# Swapping side chains on a nanobody against a Bradyrhizobium glutaredoxin

The target was a glutaredoxin family protein from Bradyrhizobium, possibly a single domain of it, and the binder was a 112-residue nanobody. Every structure and binding effect described here came from computation, with nothing measured.

Target sequence: MYASTSSMFRTRPHVGDIVVYGSRWCGITMMVRRHLDRAGVPYHFVDWEAYPEARSQLEWLAGGRIASPTVTIGGQVLVQPSLRELDWALTRAGYR

Starting nanobody: EVQLVESGGGLVQAGGSLRLSCVASGITLSLLLNAWYRQPPGNERDWVATIVLSVTFYADSVKGRFTVSRDNAKNTLYLQMNSLEPEDTATYYCWDNGRRIWGQGTLVTVSS

Here is the predicted structure of the unmutated complex.
Amino acid sequence: MYASTSSMFRTRPHVGDIVVYGSRWCGITMMVRRHLDRAGVPYHFVDWEAYPEARSQLEWLAGGRIASPTVTIGGQVLVQPSLRELDWALTRAGYR
Amino acid sequence: EVQLVESGGGLVQAGGSLRLSCVASGITLSLLLNAWYRQPPGNERDWVATIVLSVTFYADSVKGRFTVSRDNAKNTLYLQMNSLEPEDTATYYCWDNGRRIWGQGTLVTVSS
């Protein structure tokens, strides 16, 4: 783990580490996605109206109600983060 | 103590199939995000596939050939690899995003 950890963490951020869940028609979700796009940060978008199972599973894991958008970064779940909260989480995870 | 262990790698001819497994011990796999990466000889680690809850995502180079799945009851992440090509030769690693840990890797060699 020691050598592997050091070598691995010098590589580019991984596209699979960030997921935005929500409705594509939600204004806050659009704003979060635009922010990530402008920052050049890769992410997966899960449109939970197209994947209702994902919405239910995320709600179960989050321990209750969730809202659009919900963003996962590096194992953290952020429900409707402000752009400042999002930037802080990106910095902590090594994306900025 | 806590670790991810990949298995199922080996030597296979082009066009063949392999199924990789990644078993977590000492922890439960994250229900949010698990992924497969690969490191071709002499190159950096590349993303292959991600499973987020019930939703899967794939690198363009493996779409239609590889399938990621997860059995949470068995604490195991899978990668089914079909129609293998020599360019798929790499050490394959599983990733658990919740603990931010890697497995030790399993070597896949695809001969032409």
């Amino acid at each position: 783990m020691y050598a592997s950890t050091s070598s691995m963490f010098r590589t580019r951020p991984h596209v699979g580490d960030i997921v935005v869940y929500g409705s594509r028609w939600c204004g806050i979700t659009m704003m979060v996605r635009r922010h990530l796009d402008r920052a050049g940060v890769p992410y997966h978008f899960v449109d939970w109206e197209a994947y209702p199972e994902a919405r239910s599973q995320l709600e179960w894991l989050a321990g209750g109600r969730i809202a659009s958008p919900t963003v996962t970064i590096g194992g953290q779940v952020l429900v409707q983060p402000s752009l400042r909260e999002l930037d802080w989480a990106l910095t902590r995870a090594g994306y900025r | 103590e806590v670790q991810l262990v990949e298995s199922g790698g080996g030597l296979v001819q082009a066009g063949g199939s392999l199924r990789l497994s990644c078993v977590a011990s000492g922890i439960t796999l994250s229900l949010l995000l698990n992924a497969w990466y690969r490191q071709p000889p002499g190159n950096e680690r590349d993303w292959v596939a991600t499973i987020v809850l019930s939703v899967t995502f794939y690198a363009d180079s493996v779409k239609g050939r590889f399938t990621v799945s997860r059995d949470n009851a068995k604490n195991t992440l899978y990668l089914q690899m079909n129609s293998l090509e020599p360019e798929d030769t790499a050490t394959y690693y599983c990733w658990d995003n919740g603990r931010r840990i890697w497995g030790q890797g399993t070597l896949v060699t695809v001969s032409s």

Numbering runs sequentially along each chain, without an antibody scheme.

In the starting model, CDR2 lay across the target's strands and a neighboring helix. Its V52 touched target V19 and Y21, L53 sat against Y21, A54 and Q57, and S54 hydrogen-bonded to Q57. Further along, V55 met target Y51, and F57 covered H44 and V46.

From CDR1, L31 and L32 leaned on target L61, and L33 on G16. Framework Y37 hydrogen-bonded to target H14, framework W47 rested on V15 and H44, and W95 in CDR3 hydrogen-bonded to D17.

Each mutant was built on the best design so far, the incumbent, and compared with it. Swaps always name nanobody residues.

## F57Q

The first swap replaced the CDR2 ring covering target H44 and V46 with glutamine. The mutant was a poorer predicted binder, and its position on the target was uncertain. A flexible, polar amide probably could not stand in for a flat, nonpolar face against these strand residues.

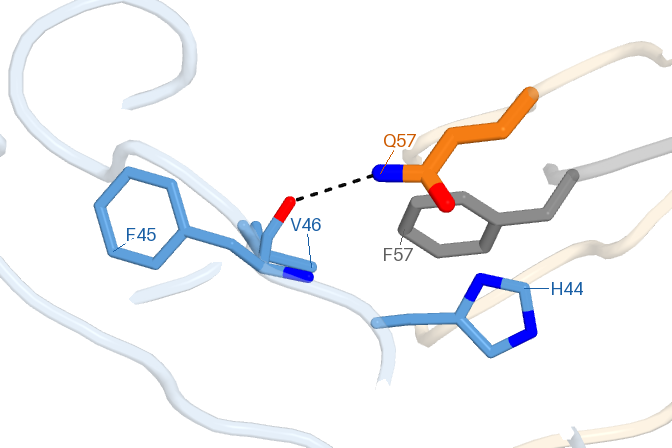
F57Q beside target H44, F45 and V46, with the old side chain in gray, the new one in orange and target residues in blue. Only one of the repeated predictions is pictured each time, with dashes for its possible hydrogen bonds; only those that persist from model to model count as bonds in the text.

## L32N

In CDR1, L32 leaned on the target's helical L61. With asparagine there, the design was neither a better nor a poorer predicted binder, so the incumbent stayed.

N32 made no lasting contact. Nanobody Y37 lost target H14 and V52 lost Y21, while R100 gained a salt bridge to target D17. Those changes may have offset each other.

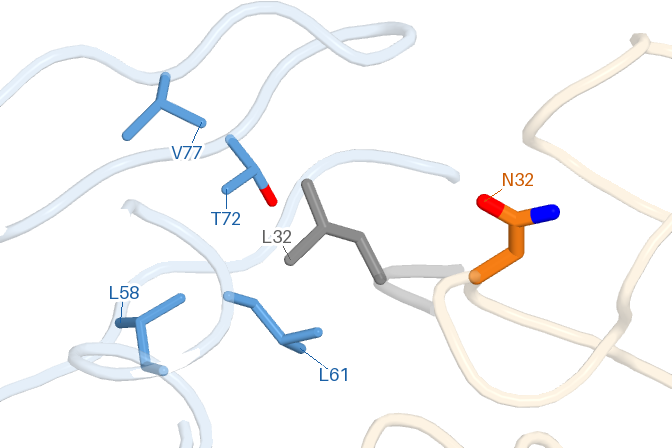
L32N with target L58, L61, T72 and V77.

## L31Y and V55I

This pair put tyrosine in place of L31, which touched target L61, and isoleucine in place of V55, which touched Y51. The result was an equally good predicted binder, and neither swap was kept.

Y31 found no stable partner, while the longer I55 reached target V46 as well as Y51. Nanobody Y37 lost its hydrogen bond to H14. The tie could conceal opposing effects.

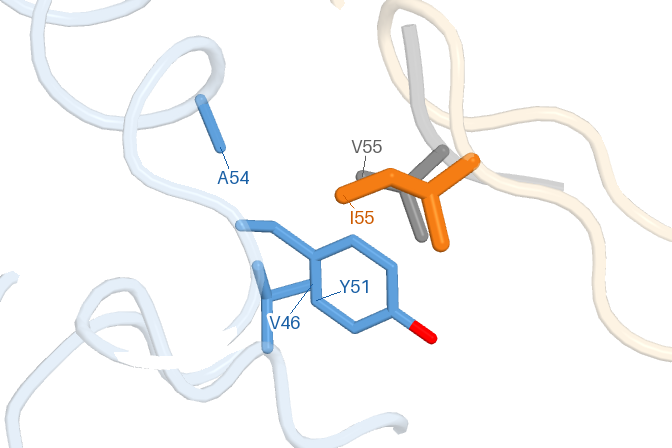
V55I with target V46, Y51 and A54.

## L33E and F57L

L33, lying against target G16, became glutamate, and F57, over H44 and V46, became leucine. Together they made a much poorer predicted binder, with no reliable placement.

Glutamate may have brought negative charge too near target D17, and leucine lacks phenylalanine's flat surface. Either could have been responsible.

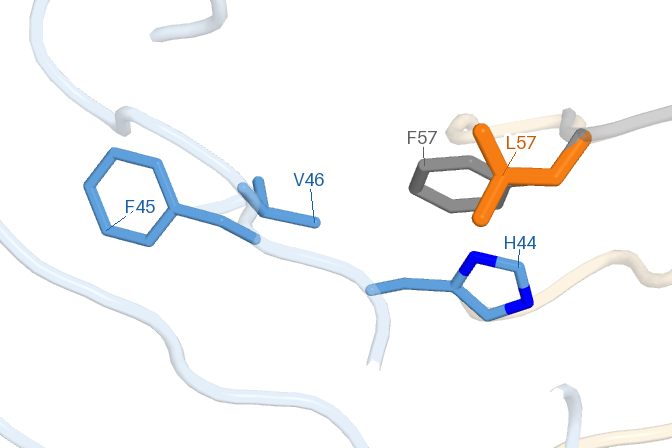
F57L, laid onto the earlier design's pose, with target H44, F45 and V46.

## L53Q

Nanobody L53 sat between target Y21 on a strand and A54 and Q57 on a helix. Glutamine here gave a far poorer predicted binder that could not be docked with confidence.

The tyrosine ring and alanine methyl offer nonpolar surface. An amide tucked against them would probably give up water without finding adequate replacement hydrogen bonds.

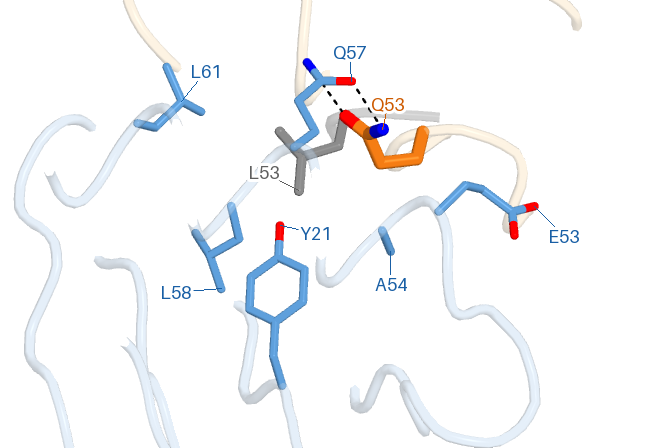
L53Q among target Y21, E53, A54, Q57, L58 and L61.

## V52T

V52 touched the target's strand residues V19 and Y21. Threonine keeps valine's branched shape but trades a methyl for a hydroxyl. This mutant was a better predicted binder and became the incumbent.

T52 still touched V19 and now hydrogen-bonded to Y21, suggesting that a small polar group suits this spot because it has a partner. Nearby, nanobody L32 gained target T72, and Y37 moved its hydrogen bond from H14 to the backbone of G16.

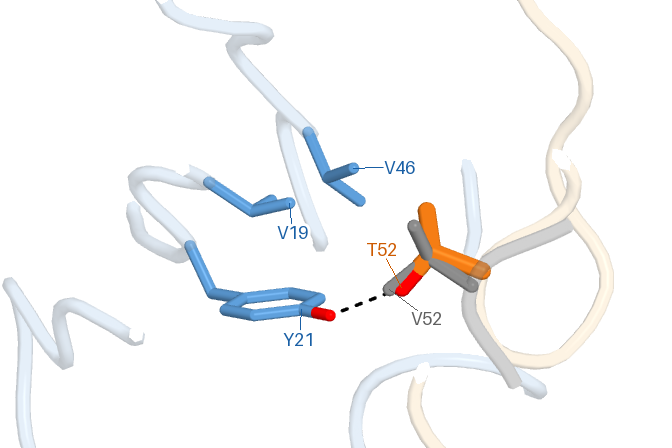
V52T with target V19, Y21 and V46.

## L33I and L53S

On the T52 background, isoleucine replaced L33 at target G16, and serine replaced L53, which now touched L58 along with Y21, A54 and Q57. A much poorer predicted binder resulted, without a dependable pose.

Serine would leave the space between strand and helix largely unfilled, consistent with the L53Q result. Isoleucine's different branching may also have hurt.

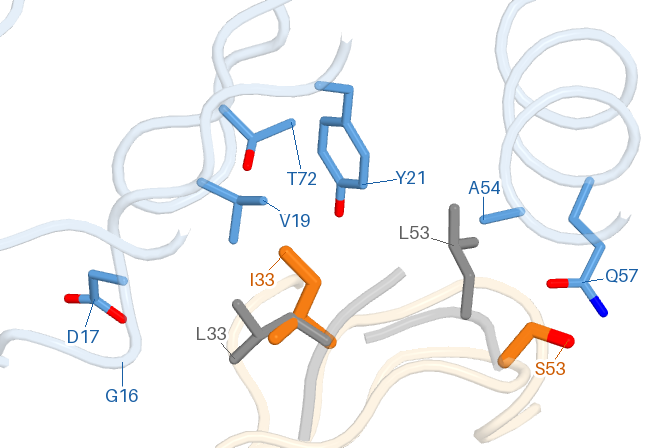
L53S and L33I, laid onto the earlier design's pose, with target G16, D17, V19, Y21, A54, Q57 and T72.

## N97G

In CDR3, N97 only grazed target D17, G74 and G75. Removing its side chain produced a better predicted binder, and G97 joined T52 in the incumbent.

Glycine brushed the same residues just as lightly, and nanobody W102 lost contact with target H14, so the contacts do not explain the gain. Glycine may have let the loop adopt a more comfortable backbone shape.

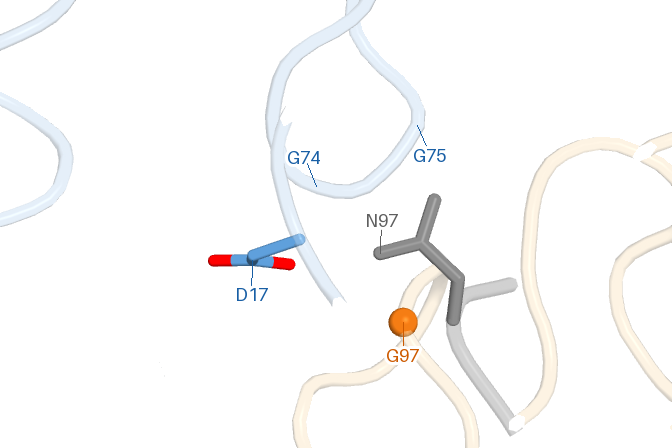
N97G with target D17, G74 and G75.

## L31D and L53W

Aspartate replaced L31 at target L61, while tryptophan replaced L53 against Y21, A54, Q57 and L58. This combination was a far poorer predicted binder.

D31 had no consistent contact, and W53 kept Y21, A54 and Q57 but missed L58. Nanobody T52 lost target V19, although T50 gained G16. A charge beside leucine, an oversized ring, or both could have unsettled the fit.

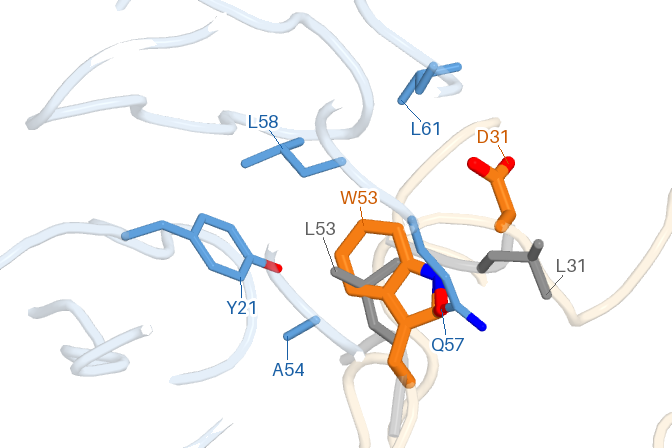
L53W and L31D with target Y21, A54, Q57, L58 and L61.

## F57Y

Tyrosine added just a hydroxyl to the ring covering target H44 and V46. The mutant was a much poorer predicted binder, and no convincing pose emerged.

Aromatic character alone was evidently insufficient. The hydroxyl may have lacked room or a partner, though there were no trustworthy contacts to confirm this.

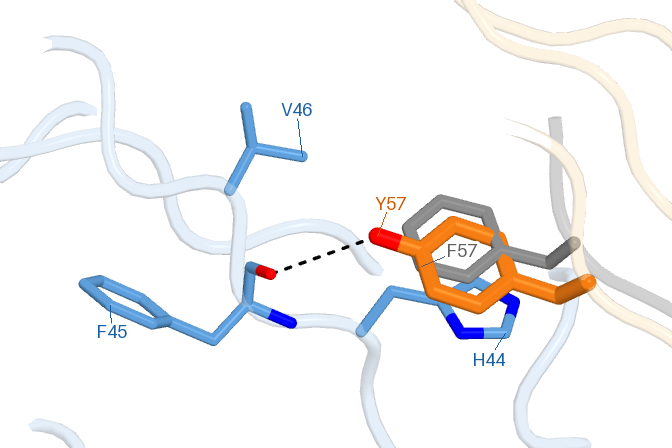
F57Y with target H44, F45 and V46.

## F57W

The same phenylalanine over target H44 and V46 was next enlarged to tryptophan. That made the design a poorer predicted binder.

W57 still touched both residues, so no lost partner accounted for the decline. Taken with the other swaps here, it suggests a patch suited to the size and wholly nonpolar character of a plain phenyl ring.

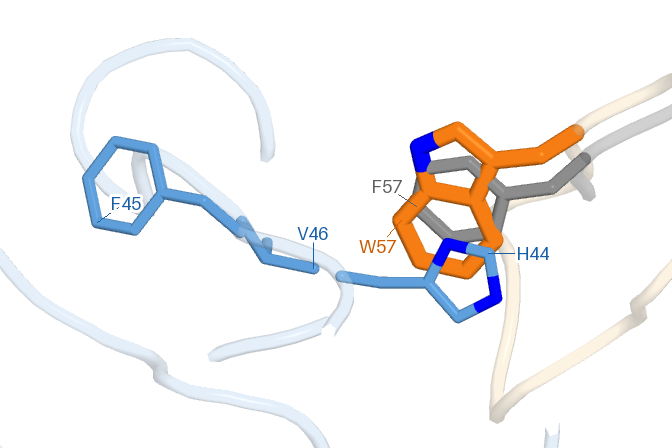
F57W with target H44, F45 and V46.

## L31P and L32E

Proline replaced L31, which touched target L61, and glutamate replaced L32, which by now touched L61, T72 and G75. The incumbent held, as this was a poorer predicted binder.

P31 only skimmed L61, and E32 made glancing contacts with target V19, Y21, L61, T72, G74 and G75. A carboxylate without a positive partner is a plausible cause, but the swaps were not separated.

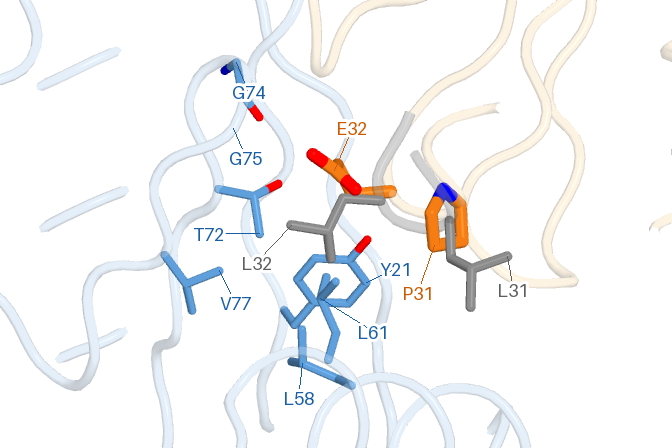
L32E and L31P with target Y21, L58, L61, T72, G74, G75 and V77.

## V55I

Isoleucine returned to position 55, this time alone, in an incumbent whose valine already reached both target V46 and Y51. It yielded a poorer predicted binder.

I55 touched the same residues, while nanobody L53 lost target L58. The extra carbon may have nudged CDR2 without adding a partner. In the earlier tie, alongside L31Y, it had at least brought V46 within reach.

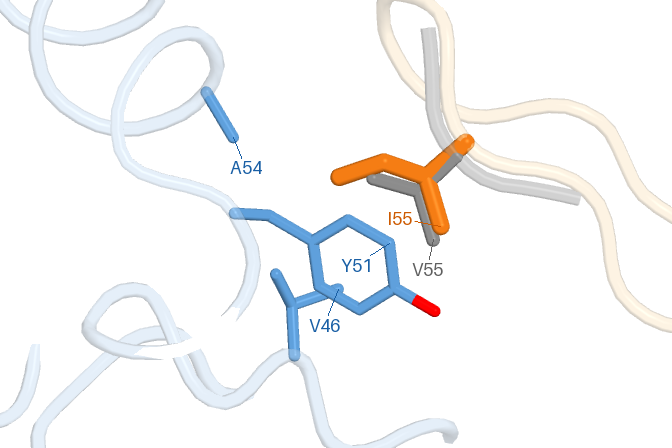
V55I with target V46, Y51 and A54.

## F57K and R100G

Lysine replaced F57 over target H44 and V46. Glycine replaced R100 in CDR3, which formed a salt bridge with target D17, lay against A93 and hydrogen-bonded to its backbone. The double mutant was a far poorer predicted binder, with an unresolved placement.

It put a charge on the phenylalanine's patch and removed the arginine's polar links, and either change might have been costly.

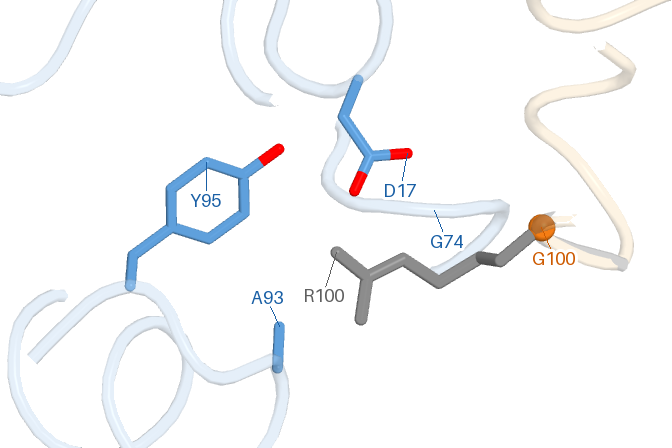
R100G, laid onto the earlier design's pose, with target D17, G74, A93 and Y95.

## R100M

Methionine offered a long but uncharged replacement for the arginine linking target D17 and A93. This too was a poorer predicted binder.

M100 settled against target G74, with neither the salt bridge nor the backbone hydrogen bond. As the only swap, it suggests that arginine's charged, hydrogen-donating tip mattered beyond its length.

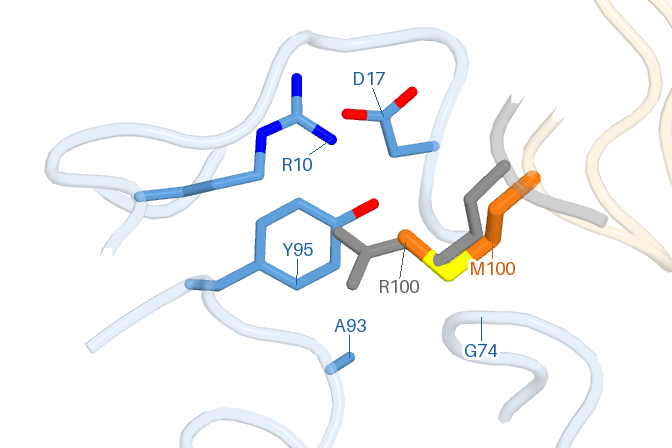
R100M with target R10, D17, G74, A93 and Y95.

## L31P and L53F

Proline again replaced L31 at target L61, now paired with phenylalanine in place of L53 against Y21, A54, Q57 and L58. The mutant was a better predicted binder, and both swaps entered the incumbent.

P31 rested on L61, and F53 kept all of leucine's partners. Nanobody W95 gained packing against target D17, while T52 lost V19. The ring may have filled its space more snugly, and proline may have stiffened CDR1, but neither can be credited alone.

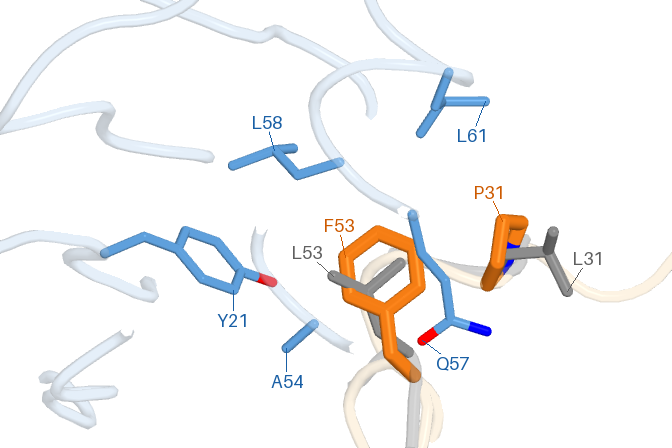
L53F and L31P with target Y21, A54, Q57, L58 and L61.

## F53W

The new F53, nestled against target Y21, A54, Q57 and L58, was enlarged to tryptophan. Out came a poorer predicted binder, so phenylalanine stayed.

W53 kept those partners, reached target L61 and hydrogen-bonded to Y21, while nanobody T52 regained V19. These added contacts do not explain the decline. The larger ring may have strained the fit, which would also agree with the earlier mutant carrying W53.

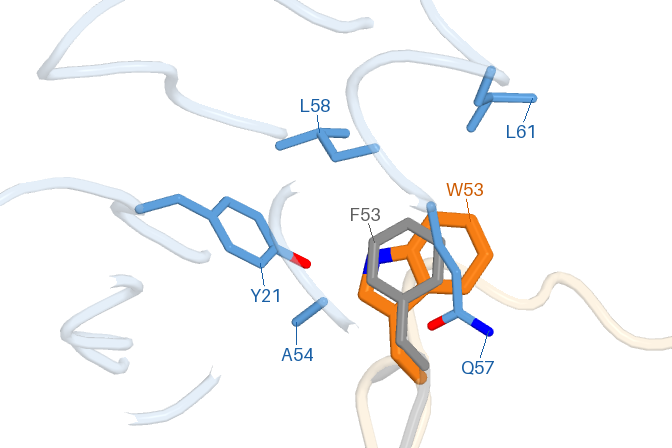
F53W with target Y21, A54, Q57, L58 and L61.

## What this target wants from a binder

The best design carried L31P, V52T, L53F and N97G. It was a far better predicted binder than the start, with a confidently modelled interface.

Final nanobody: EVQLVESGGGLVQAGGSLRLSCVASGITLSPLLNAWYRQPPGNERDWVATITFSVTFYADSVKGRFTVSRDNAKNTLYLQMNSLEPEDTATYYCWDGGRRIWGQGTLVTVSS

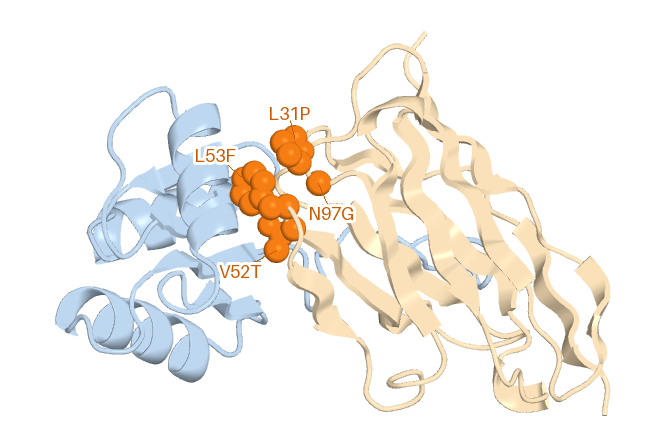
The whole final complex, with the target in pale blue, the nanobody in pale orange and side chains that differ from the start as orange spheres.

The predictions favor an interface centered on CDR2. Position 57 preferred phenylalanine over target H44 and V46. Position 53 suited leucine or phenylalanine against target Y21, A54, Q57 and L58, with phenylalanine winning in company with P31. Threonine at 52 supplied a hydrogen bond to target Y21, and valine was enough at 55 beside V46 and Y51.

Around that center, the models favor arginine at 100 for target D17 and the A93 backbone, and glycine at 97. Nonpolar P31, L32 and L33 covered the target's L61, T72, G75 and G16, although some CDR1 swaps were tolerated. Framework contacts, including W47 on target V15 and H44 and a salt bridge from E44 to target R10, were never tested by swaps.

The predictions argue against polar side chains or tryptophan at 53, any tested replacement of F57, extra bulk at 55 and loss of the charge at 100. Acidic swaps in CDR1 appeared only in poorer predicted binders, though always with another change. Overall, they favor closely fitting nonpolar side chains, with polar groups placed where the target offers a partner.